Editing a nanobody against a YlbF family regulator

The target is a YlbF family regulator, or possibly one domain of it, from an unclassified Spirochaetota bacterium. The site is largely helical, with nonpolar patches among polar and charged side chains.

Target sequence: MEKYEFIVEKARELARMIENNEITVRYRESVEKMKHDAVAQRLLAELVRIGGELNNISGTDAEMTTGKAELEMLKNEFDNNIIVKDHILAQKEYLDMIKMVQERIKNPEM

Starting nanobody: QVQLQESGGGLVQAGGSLRLSCAASGRTFSIYTMGWFRKAPGKEREFVAAILLDFDFIYYADSVKGRFAFSRDNAKNTVYLQMNSLKPEDTAVYYCVALTDFKFLVQKPEEYDYWGQGTQVTVSS

The predicted pose of the binder on its target:
Amino acid sequence: MEKYEFIVEKARELARMIENNEITVRYRESVEKMKHDAVAQRLLAELVRIGGELNNISGTDAEMTTGKAELEMLKNEFDNNIIVKDHILAQKEYLDMIKMVQERIKNPEM
Amino acid sequence: QVQLQESGGGLVQAGGSLRLSCAASGRTFSIYTMGWFRKAPGKEREFVAAILLDFDFIYYADSVKGRFAFSRDNAKNTVYLQMNSLKPEDTAVYYCVALTDFKFLVQKPEEYDYWGQGTQVTVSS
């Protein structure tokens, strides 16, 4: 019936190993910290709002320059937030692991 | 690396509704942001809505806020745009977009790495 049954079972085993890996756990924990950090969430909302306002500017060149300076200040504050920094690093490690796994599957030779 | 496929476009009378879908395939686990842009003839690409997946944070353009609702499948590979109270001004080709890096300038089209082929939405008066 299912001639792919052995392959599918190995894929499930791999998925479990990925899910239980400390890199995955740290990434998932960093996501939860980001979602519950009021400062990071506020800064994100402000950055998205100001970015939109700058994209739809109807004001003077001075208003554009002031808005870009505000955006840059908020970006620096967001990027220097410890919760954000930890999330970015954890995400990179997770994505690097997933990429490596996918490359080995696509290129089975060692 | 990521392919996006839109569906659900069509012709509708003003005041009507449509639901757009966007299915992502390929390296979908690396998608950080998904969104919608639209392009009307003779106009620049216009931001419609975006979701930052890890935050469940949704941002809408002012022109569609309250009329459009962005949502996603629990599997996180498909997003939807429910468009209600449609106006002739909403007529455009709607593009699904995705971004695999963390960026907060989600309203700029040049920030997005992946674009679908687009689906036509036409709202007649």

Numbering runs sequentially along each chain, without an antibody scheme. Initially, the binder's CDR1 loop meets the target around His87 and Gln102, CDR2 spans target Tyr27 to Val48, and CDR3 reaches target Leu44, Gly51 and Phe78.

All structures and binding outcomes here come from computation, not measurement. Each variant edits the best binder so far, called the parent, and is compared with it.

1. Arg27→Tyr + Phe104→Thr is predicted to leave binding about unchanged. Tyr27 rests against target Gln102, where arginine made a hydrogen bond. The smaller Thr104 keeps target Leu47 but loses Lys75, so these particular contacts seem dispensable in this parent.

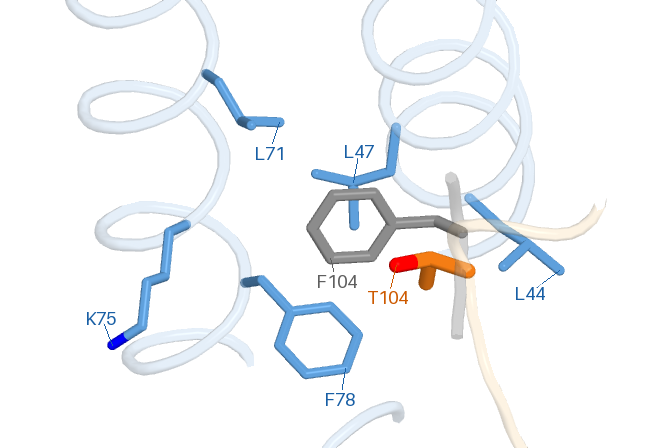
Phe104→Thr near target Leu47, Lys75 and Phe78, with the old side chain gray, the new one orange and target residues blue. Only one of the repeated predictions is pictured each time, with dashes for its possible hydrogen bonds; the discussion ignores those that don't recur across predictions.

2. Asp56→Glu + Phe57→Tyr is computed to be unfavorable. No reliable pose emerges. Lengthening the acid may disturb its salt bridge with target Lys35, or the added hydroxyl may sit poorly by target Leu44, Ala45 and Val48.

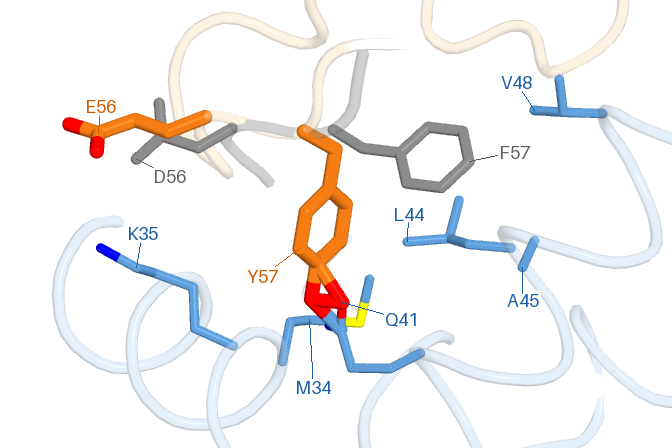
Asp56→Glu + Phe57→Tyr beside target Lys35, Leu44, Ala45 and Val48.

3. With Asp54→Ser + Phe104→Ile, predicted binding stays about level. Ser54 gives up target Tyr27 and Val31 and hydrogen-bonds to His87 instead, perhaps an even exchange. Ile104, like threonine before it, keeps target Leu47 and loses Lys75.

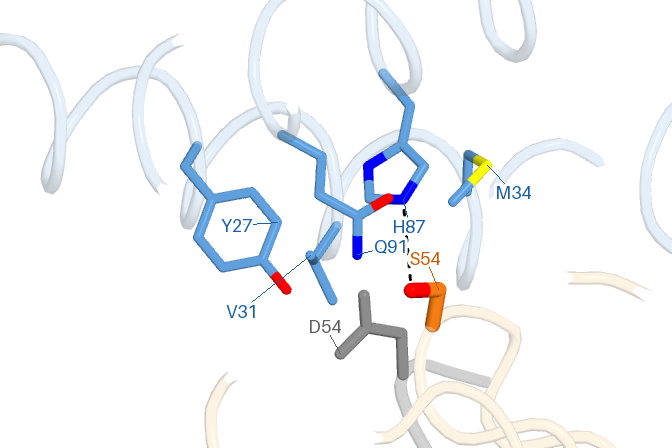
Asp54→Ser among target Tyr27, Val31 and His87.

4. Tyr32→Asn + Gln107→Leu is computed to be roughly neutral. Position 32 moves its hydrogen bond from target His87 to Gln91, and position 107 shifts from target Gly52 to Gly51 and Asn55. Gains and losses elsewhere may cancel.

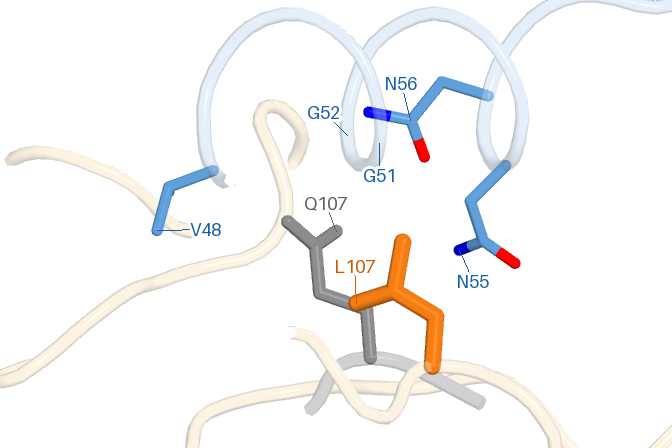
Gln107→Leu near target Gly51, Gly52 and Asn55.

5. Phe57→Arg makes little difference to predicted binding. The ring's packing against target Leu44, Ala45 and Val48 gives way to a hydrogen bond with Gln41. This position apparently has both nonpolar and polar partners within reach.

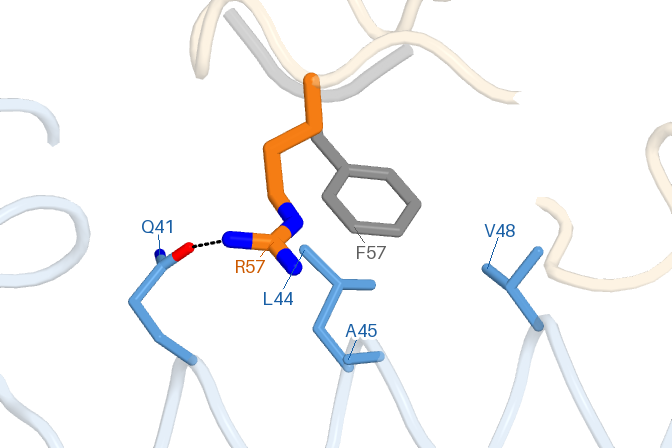
Phe57→Arg with target Gln41, Leu44, Ala45 and Val48.

6. Leu52→Ala + Tyr59→Arg is predicted to impair binding severely. The parent's residues cover target Leu44 and Val48 respectively, and the variant has no dependable pose. Removing nonpolar bulk and adding a charge could each harm this patch.

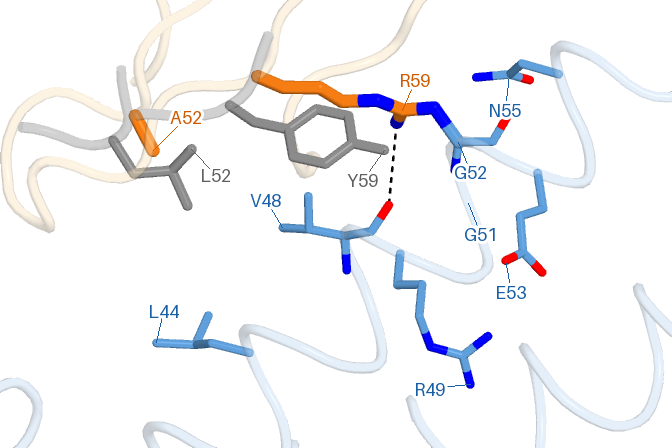
Leu52→Ala + Tyr59→Arg near target Leu44, Val48 and Arg49.

7. Asp54→Glu + Val106→Ile is computed to be about neutral. The longer acid keeps its hydrogen bond to target Tyr27 and adds bonds to His87 and Gln91, while Ile106 settles against target Val48, which valine only grazed. Lost packing by binder Leu52, Phe57 and Phe102 may offset these gains.

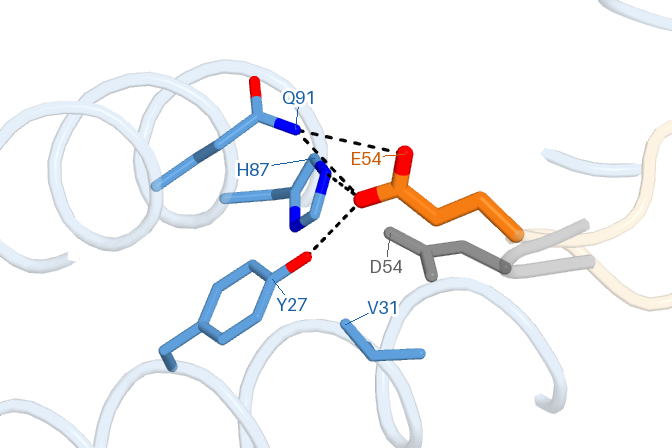
Asp54→Glu among target Tyr27, His87 and Gln91.

8. Leu105→Asn + Gln107→Leu is predicted to diminish binding. The original residues lie against target Gly51 and Gly52, and the new pose is uncertain. Because Leu107 is tolerated in variant 4, suspicion falls on the small, polar Asn105 or on the combination.

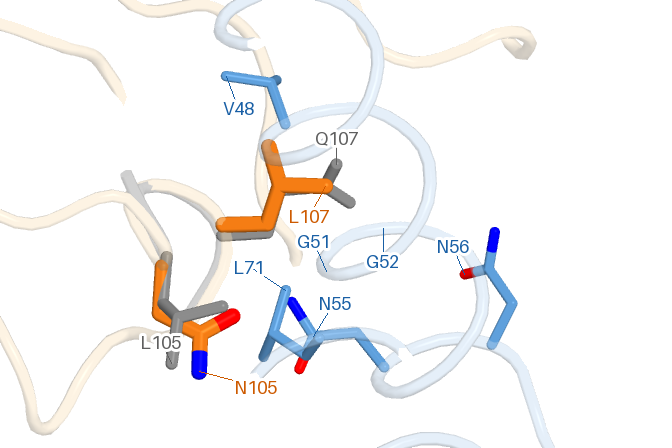
Leu105→Asn + Gln107→Leu near target Gly51, Gly52 and Asn55.

9. Asp54→Tyr + Leu105→Gln is computed to be unfavorable. Without a trustworthy pose, the cause is open. Tyrosine may crowd the space by target Tyr27 and Val31, or an amide may again be a poor replacement for leucine over target Gly51.

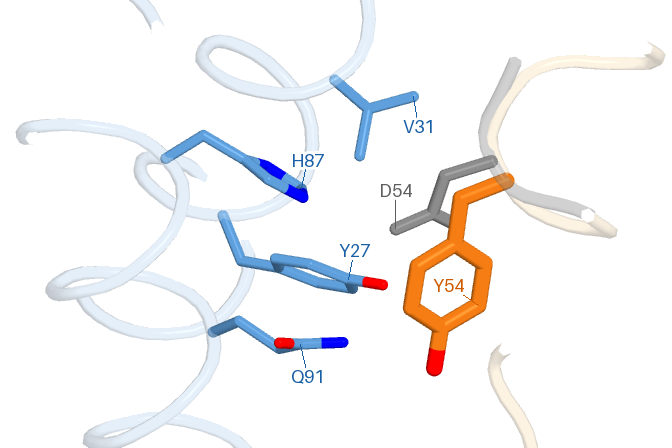
Asp54→Tyr, overlaid on the parent's pose, near target Tyr27, Val31 and His87.

10. Asp54→Asn + Gln107→Glu is predicted to impair binding. The complex cannot be placed reliably. Neutral serine is tolerated at 54, so losing that charge is an unlikely explanation by itself. A new carboxylate against target Gly52 may be costly to shield from water.

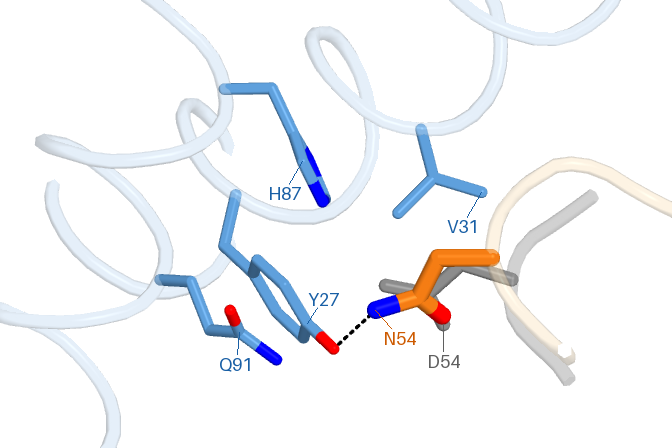
Asp54→Asn near target Tyr27, Val31 and His87.

11. Phe57→Trp + Leu105→Tyr is predicted to boost binding. Trp57 keeps target Leu44 and trades Ala45 and Val48 for Met34 and Gln41, while binder Tyr59 and Val106 take up the vacated residues. Tyr105 keeps target Gly51 and adds Leu71. The larger rings plausibly cover more surface, though neither is tested alone. This variant becomes the parent.

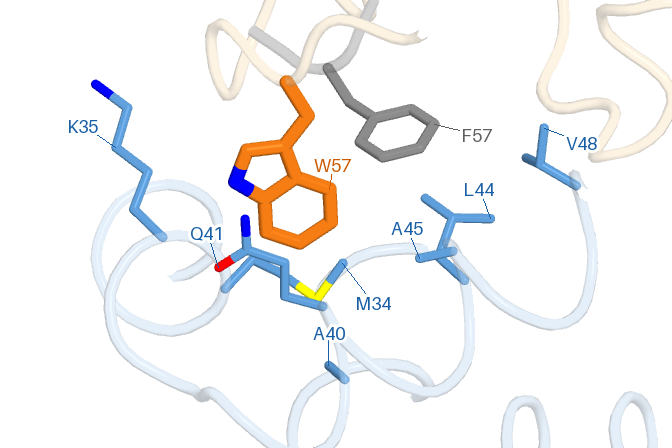
Phe57→Trp among target Met34, Gln41, Leu44 and Val48.

12. Asp54→Gln + Phe55→Gly is computed to be strongly unfavorable. No credible pose remains. Asp54 had bonded to target Tyr27, and Phe55 had nestled among target Val31, Met34, Lys35 and His87. Glycine removes that ring and loosens the loop, making it the likelier cause.

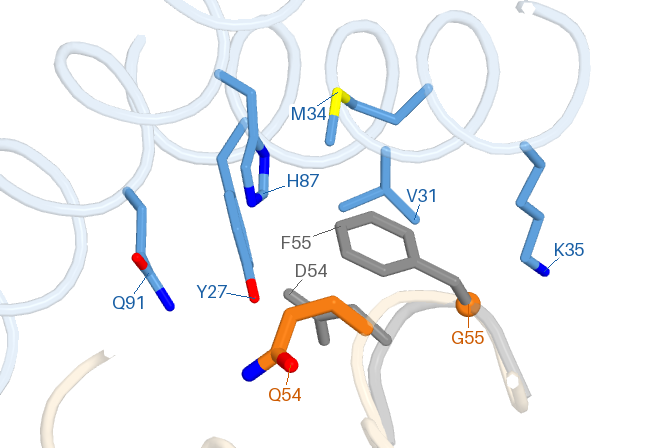
Asp54→Gln + Phe55→Gly, overlaid on the parent's pose, near target Tyr27, Val31, Met34 and His87.

13. For Arg27→Tyr + Phe55→Tyr, predicted binding hardly changes. Tyr27 removes a positive charge near target Lys106 but only brushes the target. Tyr55 hydrogen-bonds to target His87, yet the pose shifts and this ring leaves Val31, Met34 and Lys35. Binder Trp57 also loses target Met34, so lost packing may cancel the polar gains.

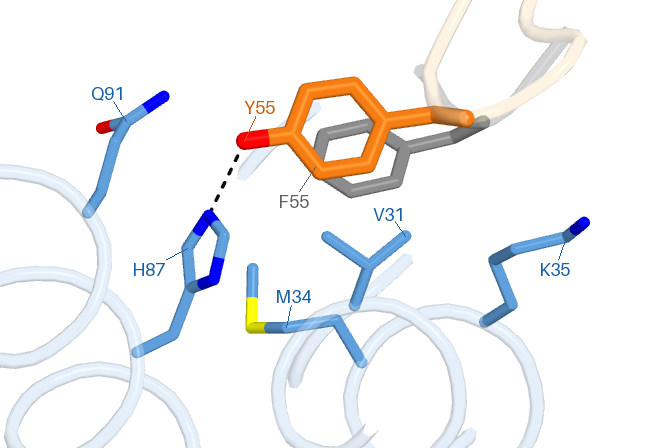
Phe55→Tyr near target Val31, Met34 and His87.

14. Tyr32→His + Lys108→Tyr is predicted to improve binding. His32 makes no lasting contact where tyrosine touched target Gln91. Tyr108 lies on target Gly51, where lysine touched Asn55; glycine leaves the helix surface open to a flat ring. Binder Trp57 gains target Ala40, and binder Tyr59 bonds to the backbone of target Gln41, while CDR1 loses contacts. The credit cannot be divided, and both edits carry forward.

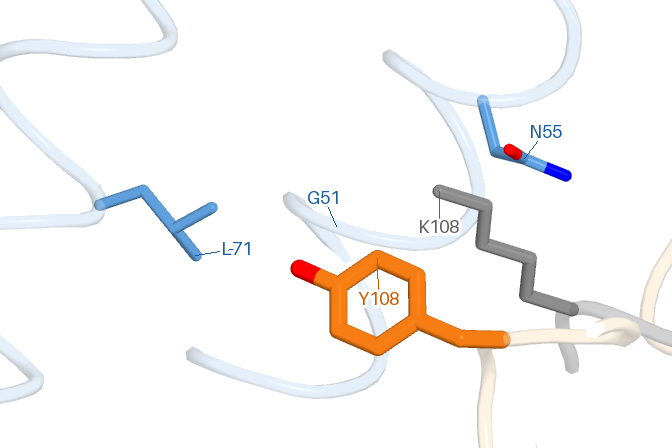
Lys108→Tyr beside target Gly51, Asn55 and Leu71.

15. Phe55→Tyr alone is computed to be favorable. The ring loses target Lys35 but stays against Val31, Met34 and His87, adding a hydrogen bond to the histidine. Unlike in variant 13, which has a different parent and a second edit, the bond comes with most packing intact, which probably explains the gain. This is the new parent.

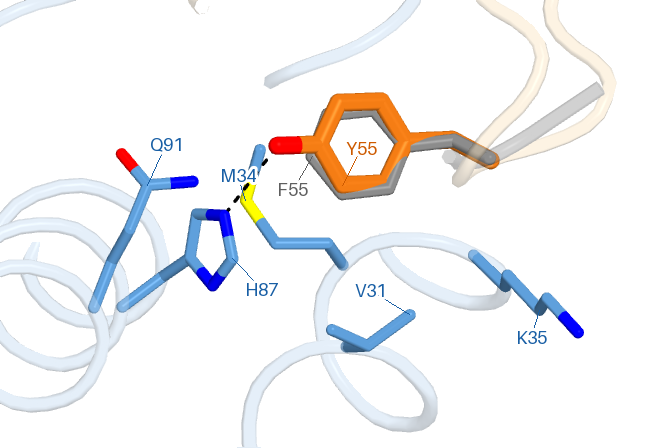
Phe55→Tyr among target Val31, Met34, Lys35 and His87.

16. Trp57→Phe + Gln107→Leu is predicted to diminish binding sharply. The pose becomes unreliable. Phenylalanine may underfill the space among target Met34, Ala40, Gln41 and Leu44. Gln107 by now hydrogen-bonds to the backbone of target Leu47, which leucine's side chain cannot do, so an edit tolerated earlier may have become costly.

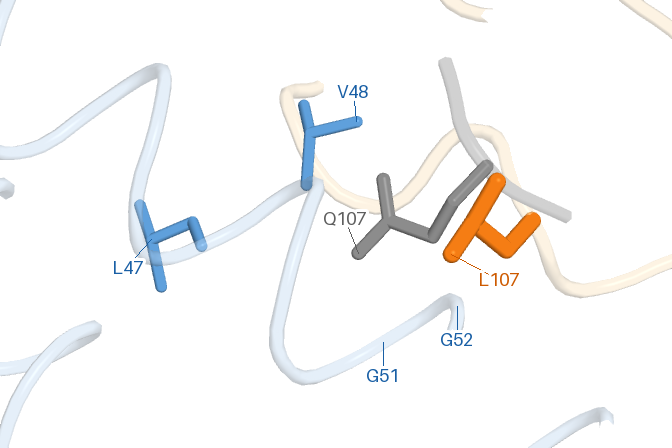
Gln107→Leu near target Leu47, Val48, Gly51 and Gly52.

17. Tyr55→Arg + Phe102→Ile is computed to be highly unfavorable. No convincing pose is found. Arginine puts a flexible, charged chain where a ring fitted target Val31, Met34 and His87, and isoleucine may not reproduce Phe102's packing on target Gln91 and Leu95. Either could be responsible.

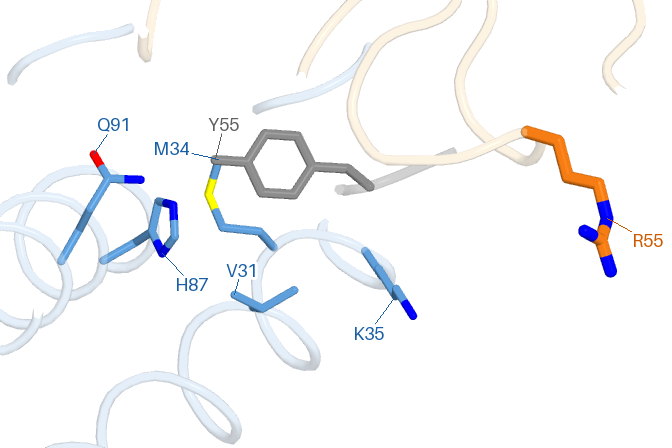
Tyr55→Arg, overlaid on the parent's pose, near target Val31, Met34 and His87.

The best design is variant 15, carrying Tyr32→His + Phe55→Tyr + Phe57→Trp + Leu105→Tyr + Lys108→Tyr. Its modelled interface is confident, and it is predicted to bind far better than the starting nanobody.

Final sequence: QVQLQESGGGLVQAGGSLRLSCAASGRTFSIHTMGWFRKAPGKEREFVAAILLDYDWIYYADSVKGRFAFSRDNAKNTVYLQMNSLKPEDTAVYYCVALTDFKFYVQYPEEYDYWGQGTQVTVSS

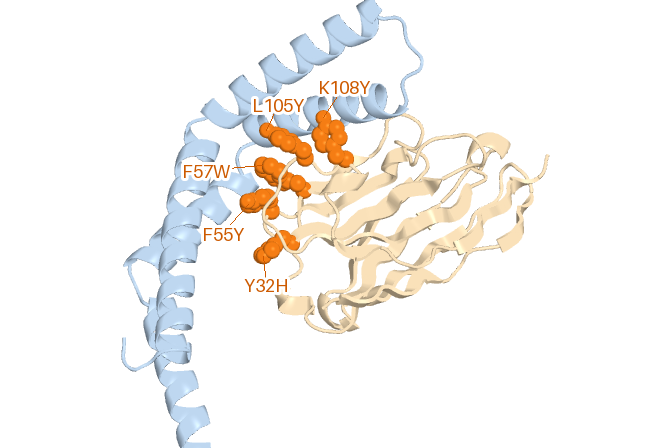
The final complex, with the target pale blue, the binder pale orange and side chains that differ from the start as orange spheres.

The predictions favor broad aromatic coverage of this target's helices, supported by well-placed hydrogen bonds. In the binder's CDR2, that means tyrosine at 55 to pack on target Val31 and Met34 while bonding to His87, tryptophan at 57 by target Met34 and Leu44, and tyrosine at 59 over target Ala45 and Val48.

In CDR3, the favored design has Phe102 on target Leu95, Phe104 among target Met34, Leu44, Phe78 and Ile88, and Tyr105 now against target Leu44, Leu47 and Lys75. Nonpolar Val106 covers target Val48, Gln107 bonds to the target backbone, and Tyr108 lies over target Gly51. CDR1 appears to matter less.

On the evidence of paired edits, the predictions argue against glycine or arginine at binder position 55, amides at 105, an acid at 107, and stripping nonpolar cover from target Leu44 and Val48. They also disfavor giving up Trp57 and Gln107 together. Extra hydrogen bonds appear to help chiefly when the surrounding packing survives.